# Interface substitutions in a nanobody against an NlpC/P60 family protein

The target was an NlpC/P60 family protein from Paenibacillaceae.

Target sequence: MQNKFSFVRKIMTVTLGATILMSAFSVGQASFIPTAAAAVSKADRVVSLALSYKGRITYDFGTRNPSRLIFDCSSFTEFIFAKVGVDLKWGTKYQKYAGHYVSKSNLRKGDLVFFDTIGRNNRAINHVGIYMGSGKFIHDTPSVDGLAISNLSTGFWSTHYVTGRRVL

Starting nanobody (VHH), numbered sequentially along the chain: QVKLQQSGGGLVQPGGSLRLSCAASESNIIILLAGWYRQAPGNQRELVATISRRGRTNYADSVKGRFTISRDNAKNTVYLQMNNLEPGDTAVYYCNLLIWRPGEPLQNYWGQGTQVTVSS

The predicted pose of the binder on its target:
Amino acid sequence: MQNKFSFVRKIMTVTLGATILMSAFSVGQASFIPTAAAAVSKADRVVSLALSYKGRITYDFGTRNPSRLIFDCSSFTEFIFAKVGVDLKWGTKYQKYAGHYVSKSNLRKGDLVFFDTIGRNNRAINHVGIYMGSGKFIHDTPSVDGLAISNLSTGFWSTHYVTGRRVL
Amino acid sequence: QVKLQQSGGGLVQPGGSLRLSCAASESNIIILLAGWYRQAPGNQRELVATISRRGRTNYADSVKGRFTISRDNAKNTVYLQMNNLEPGDTAVYYCNLLIWRPGEPLQNYWGQGTQVTVSS
Repeated sequence: MQNKFSFVRKIMTVTLGATILMSAFSVGQASFIPTAAAAVSKADRVVSLALSYKGRITYDFGTRNPSRLIFDCSSFTEFIFAKVGVDLKWGTKYQKYAGHYVSKSNLRKGDLVFFDTIGRNNRAINHVGIYMGSGKFIHDTPSVDGLAISNLSTGFWSTHYVTGRRVL
Repeated sequence: QVKLQQSGGGLVQPGGSLRLSCAASESNIIILLAGWYRQAPGNQRELVATISRRGRTNYADSVKGRFTISRDNAKNTVYLQMNNLEPGDTAVYYCNLLIWRPGEPLQNYWGQGTQVTVSS
């Protein structure tokens, strides 16, 4: 991630970030950026990356097109997790076996959550999302033609929930 | 319940063309994936073509270059343009639509079937 959001006016001028280093000024520096333990975890990075694509991704069944940002549910998870070094295969039929099982009560940020959304609700997994914590998950879904944040604890997604997997 | 109404089809000579249509009866739906399938007597139903909501198509090798699947989302209708028909294309053709409706799970719906006969 380049910290350039121009915005930053800044830059301040100095330089930063990078920079100057002096450095370091910075050699212990990543310094005003916390160390890895205090730094963003892979789970935090996964959720932050997924959120950064909100409004930019569109849904299309059976599609994996990163150059145009068109995905189905599992090609989106494949795309996001690859950015943190986890190689998920495209397809809920593969992803439902990734990592290890996690019960619904033990879900934590970055876990994959799986649903039965087609036909009878008979635990036939056909949808996947990324758990964000606090009963919420983010997923690429046809209902909004893109990324949505949905509630895992009530309603349709609660009754159609099948299983969770931890890959981080 | 969504009903699918197929139309088109009939008898045609080799080399001829037909256009099949498959219309969904309701306006508050989204067709996420549409497909045409065919079944000749004594055979299993086979996939002919699919089209996604955004227009990504796939074709069986036996019809590639001769058949074109398309959709009109405003009319909730899917089409199969069949050109350069051969006697081996003789079958009952079925559409299948994967449909989303608010508040319901996704559902597959099948059309009633349309006979296509290519005379020799």

All structures and outcomes described here were predicted by a model, and none was tested by experiment.

## The CDR2 loop and its partners in CDR3

The first trial made S52R in the binder's CDR2. With this substitution, recognition of the target was predicted to deteriorate sharply. S52 had formed a hydrogen bond with target D60, whereas the arginine variant could not be placed on the target with confidence. Arginine can pair with aspartate, but it is much longer than serine, and the position may have lacked room for it. The starting design remained the incumbent, the best design so far.

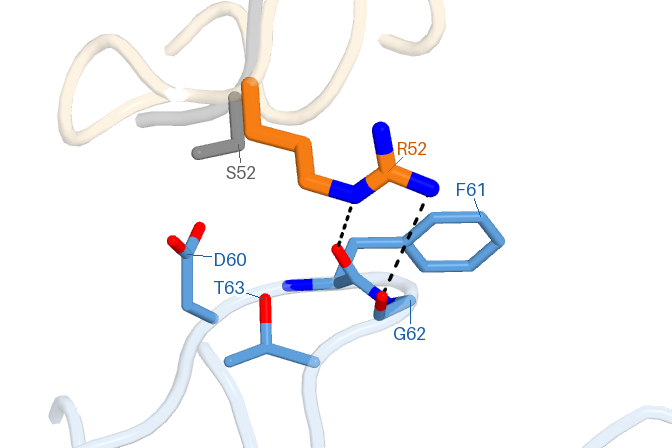
Binder substitution S52R, with the old side chain in gray, the new one in orange, and target D60, F61, G62 and T63 in blue. These views use one predicted model apiece and draw its polar contacts as dashes; a bond that most other predictions lack is treated as absent in the text.

The binder with S52Y, tried next, was expected to bind far less avidly than the incumbent. Tyrosine retained a hydroxyl group, but carried it at the end of a bulky ring, and no reliable complex emerged. A hydroxyl alone therefore seemed insufficient: the bond to target D60 probably required one held close to the backbone, as in serine.

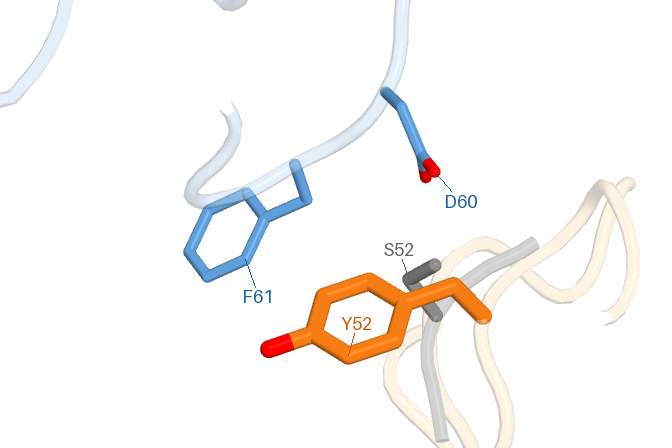
Binder substitution S52Y beside target D60 and F61.

The third trial combined S52A and R54V in CDR2 with L106K in CDR3; the modelled binder now bound much less readily. In the incumbent, besides the bond from S52, binder R54 had rested against target T58 and D60, made a backbone hydrogen bond to D60 and formed a salt bridge with target D145. Binder L106 had paired its backbone with those of target T117 and G119 while its side chain met I118. The variant had no dependable binding arrangement, and the loss could not be assigned to any one substitution.

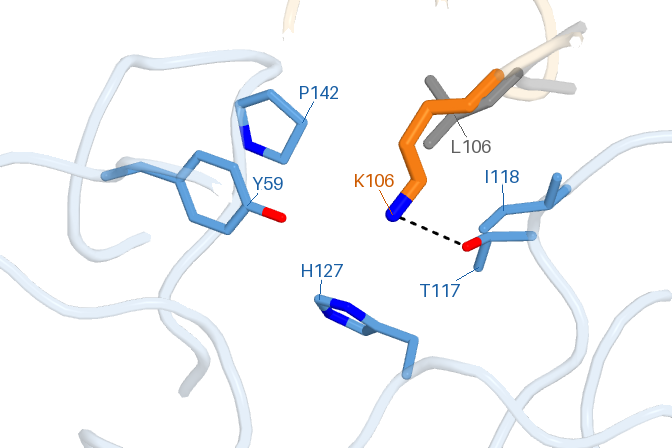
Binder substitution L106K with target Y59, T117, I118, H127 and P142.

Per the model, R53L in CDR2, together with L98S and L106A in CDR3, probably lowered affinity by a wide margin. Binder R53 had made a backbone hydrogen bond to target D60, while the leucines at 98 and 106 had lain against target F61 and I118, respectively. Serine and alanine offered much less nonpolar surface to these hydrophobic residues. That was a plausible reason why the variant's placement became uncertain, although a contribution from R53L could not be excluded.

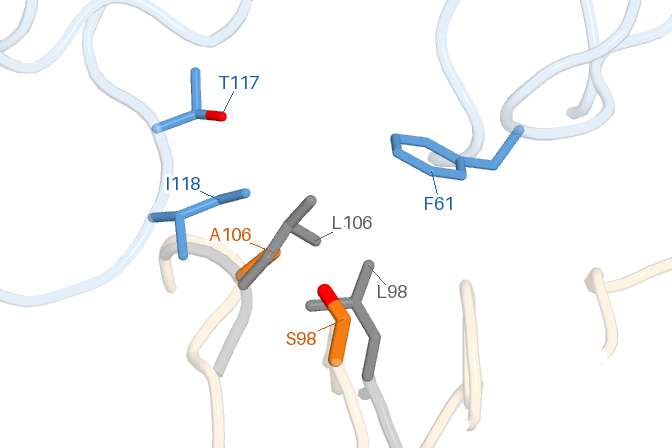
Binder substitutions L106A and L98S near target F61, T117 and I118.

Where R54S was made alone, predicted affinity fell steeply. No trustworthy complex was obtained, so the explanation rested on what arginine had done before. Serine lacked both the charge to pair with target D145 and the length to lie along target T58 and D60. This trial could not separate those properties, but it suggested that a very short side chain served position 54 poorly.

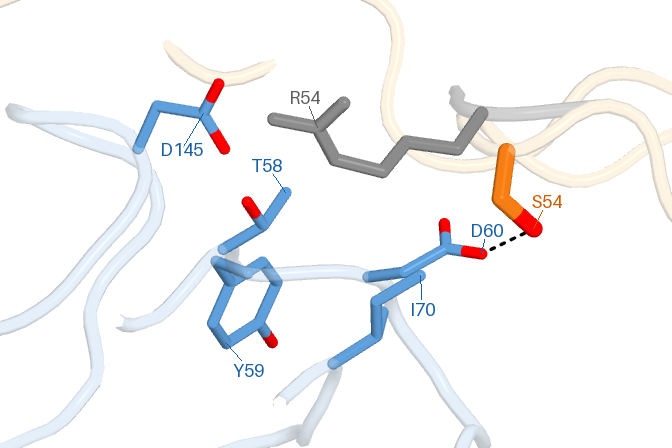
Binder substitution R54S among target T58, Y59, D60, I70 and D145.

## CDR3 and CDR1 around target F156 and P142

With P105I in CDR3, recognition of the target was predicted to continue essentially unaltered. The proline had sat against F156, in a helix of the target, whereas isoleucine only grazed that ring and target T117 and G119. Elsewhere, binder R54 gained a hydrogen bond to the backbone of target Y59. These changes may have offset one another, or the proline contact may have mattered little. The starting design stayed the incumbent.

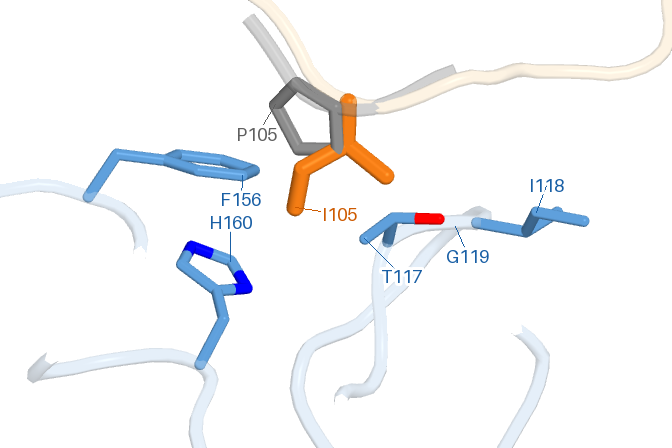
Binder substitution P105I with target T117, I118, G119, F156 and H160.

The binder with I30R, in CDR1, was expected to bind far more avidly than the incumbent. Isoleucine had made no persistent contact with the target, but arginine formed a hydrogen bond to the backbone of target P142. A proline backbone offers a carbonyl oxygen as an acceptor, which suits the donor groups at the tip of a long, flexible arginine. The gain probably came from this added attachment to a loop already touched by binder L32 and W100. I30R was carried forward.

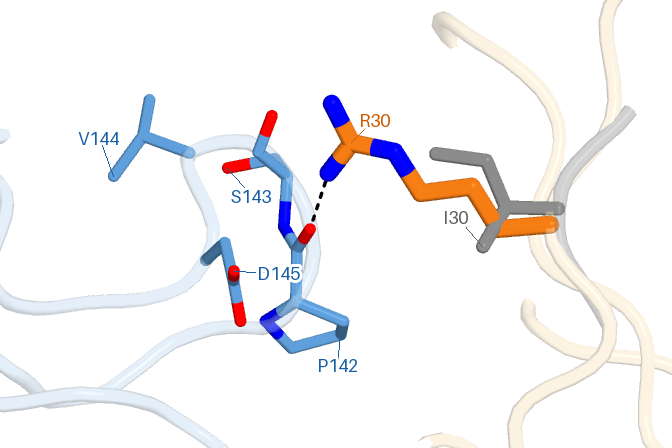
Binder substitution I30R beside target P142, S143, V144 and D145.

The next trial added R53V in CDR2 and G103L and E104P in CDR3; the binder was now computed to bind much less readily. The backbone hydrogen bond from R53 to target D60 disappeared, and valine merely brushed target Y59 and D60. Binder position 103 had no lasting contact before or after, and position 104 lost its faint contact with target F156. A branched valine may have shifted the CDR2 backbone, while removing a glycine and adding a proline may have constrained CDR3. These effects were not isolated, and none of the substitutions was kept.

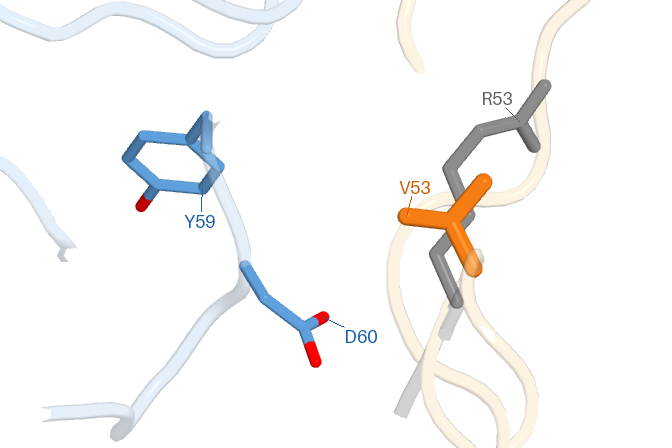
Binder substitution R53V next to target Y59 and D60.

According to the model, R30G probably caused a large drop in affinity. Glycine had no side chain with which to reach the backbone of target P142, and the variant could not be positioned reliably. Because the starting design had formed a complex without that bond, the extra flexibility of glycine may also have unsettled CDR1. R30 was retained.

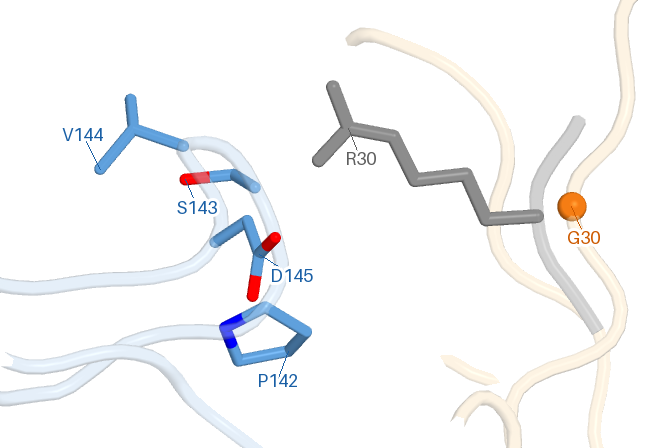
Binder substitution R30G with target P142, S143, V144 and D145.

## The surfaces around target D145, I118 and F61

Where R54Y was made in CDR2, predicted affinity climbed. Tyrosine preserved the contacts with target T58 and D60 and the backbone hydrogen bond to D60, although it lost a contact that arginine had made with target I70 in the incumbent. The salt bridge to target D145 gave way to a hydrogen bond and close packing with the same residue. A positive charge was thus apparently unnecessary here, and a rigid ring with a polar tip may have fitted the surface better. The design with I30R and R54Y became the incumbent.

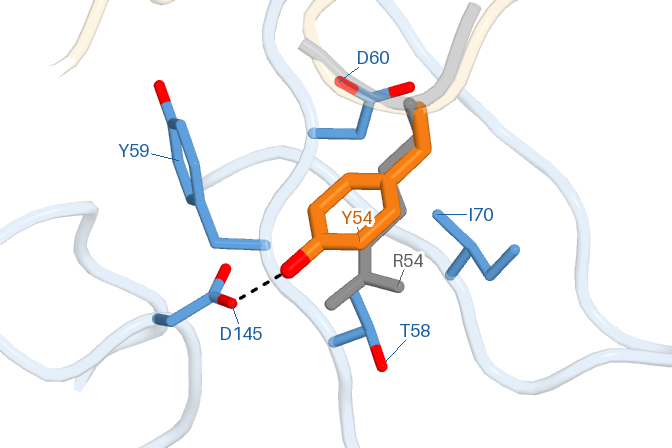
Binder substitution R54Y among target T58, Y59, D60, I70 and D145.

When L106Y was introduced in CDR3, recognition was predicted to deteriorate. Tyrosine kept the backbone pairing with target T117 and G119 and the contact with I118, and it also pressed against target T117 and P142. However, binder R30 lost a hydrogen bond that it had made in the incumbent to the backbone of target S143. The larger ring may have interfered with the approach of CDR1 to that loop, so that added contact in one place cost more in another. The substitution was not adopted.

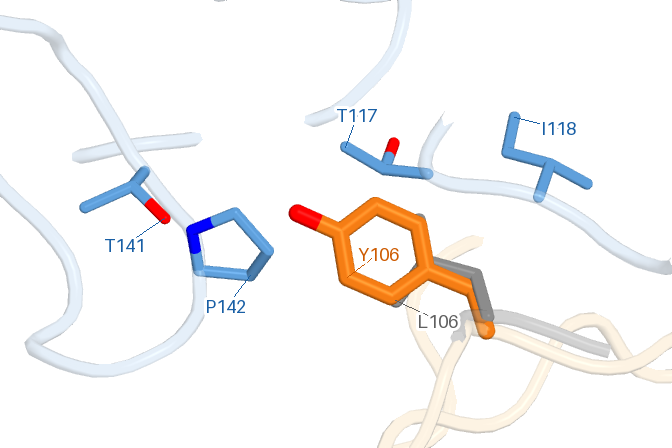
Binder substitution L106Y with target T117, I118, T141 and P142.

The binder with L98D, also in CDR3, was expected to bind far less avidly than the incumbent. Leucine had rested against the aromatic ring of target F61, and with aspartate the model found no convincing complex. Placing a carboxylate against a nonpolar ring would strip away its water without supplying a polar partner, which probably contributed to the loss.

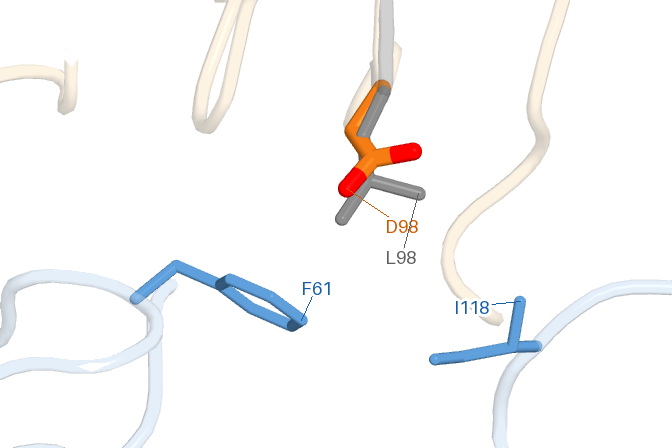
Binder substitution L98D, with the variant laid onto the earlier design's pose, near target F61 and I118.

Another trial brought together L32T in CDR1, the reversion Y54R in CDR2 and L106V in CDR3; the modelled binder now bound much less readily. Its placement was too uncertain for new contacts to be read. Binder L32 had lain against target P142, and the smaller, more polar threonine may have covered that ring poorly. The reversion undid an earlier gain, and valine shortened the side chain facing target I118. Since arginine at 54 had previously supported a complex, the reversion seemed unlikely to explain everything. The incumbent was unchanged.

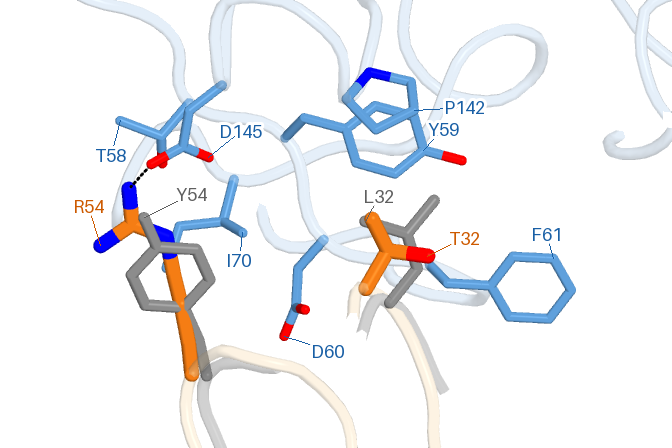
Binder substitutions Y54R and L32T with target T58, D60, F61, P142 and D145.

Per the model, L98I probably lowered affinity greatly. Isoleucine still lay against target F61, as leucine had, so the contacts did not explain the result. The two residues are equal in size but branch at different points. Together with L98D, this suggested that the position depended on the shape of leucine as well as its hydrophobicity, and L98 was retained.

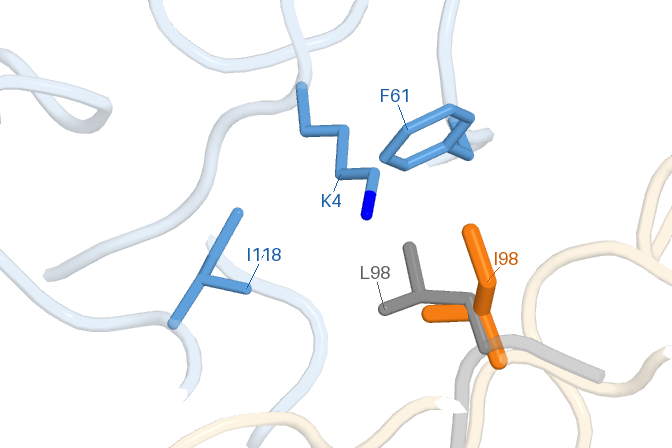
Binder substitution L98I near target F61 and I118.

Where Y54Q in CDR2 was made together with P105S and L106V in CDR3, predicted affinity rose. Glutamine kept the contacts with target T58 and D60, including the backbone hydrogen bond, but no longer engaged D145. Serine only skimmed target T117 and F156, while valine preserved the backbone pairing with target T117 and G119 and the contact with I118. Meanwhile, the unchanged binder residue E104 gained a hydrogen bond to target S143 and settled against target F156 and W157. Removing the proline may have freed the loop to make these contacts, but no single substitution could be credited. All three were carried forward.

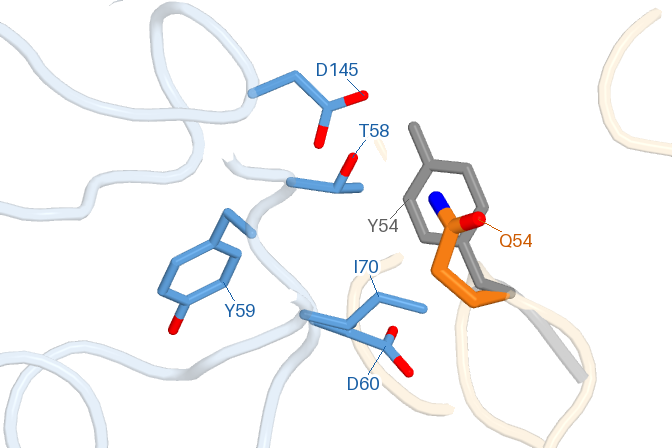
Binder substitution Y54Q among target T58, Y59, D60, I70 and D145.

## The interface as a whole

The best design overall differed from the start by I30R, R54Q, P105S and L106V. It was predicted to bind far better than the starting nanobody, and its interface was modelled with confidence.

Final sequence: QVKLQQSGGGLVQPGGSLRLSCAASESNIRILLAGWYRQAPGNQRELVATISRQGRTNYADSVKGRFTISRDNAKNTVYLQMNNLEPGDTAVYYCNLLIWRPGESVQNYWGQGTQVTVSS

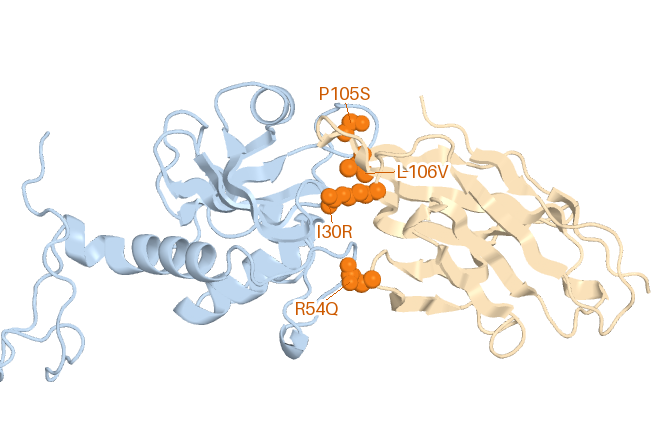
The whole final complex, with the target in pale blue, the binder in pale orange and the side chains that differ from the start as orange spheres.

The predictions favored a binder that held the target loop from T58 to T63 mainly through CDR2. This involved a small hydroxyl side chain at binder position 52 and backbone hydrogen bonds from 53 and 54, all directed at target D60, with binder R56 bonding to target F61, G62 and T63. Position 54 did best with a sizeable polar residue, tyrosine or, in combination, glutamine, and needed no charge. Target F61 was covered by binder L33 and L98, and neither single replacement of L98 was tolerated.

At target P142 and S143, the predictions favored a long hydrogen-bond donor, arginine, at binder position 30, alongside the nonpolar L32 and W100. In CDR3, they favored leucine or valine at 106, facing target I118 with its backbone paired to target T117 and G119. Position 105 did not require proline, and in the best design binder E104 reached target S143, F156 and W157 while binder Q107 bonded to the backbone of target G119. The substitutions to avoid, on these predictions, were bulky residues at 52, serine at 54, glycine at 30, aspartate or isoleucine at 98, and tyrosine at 106.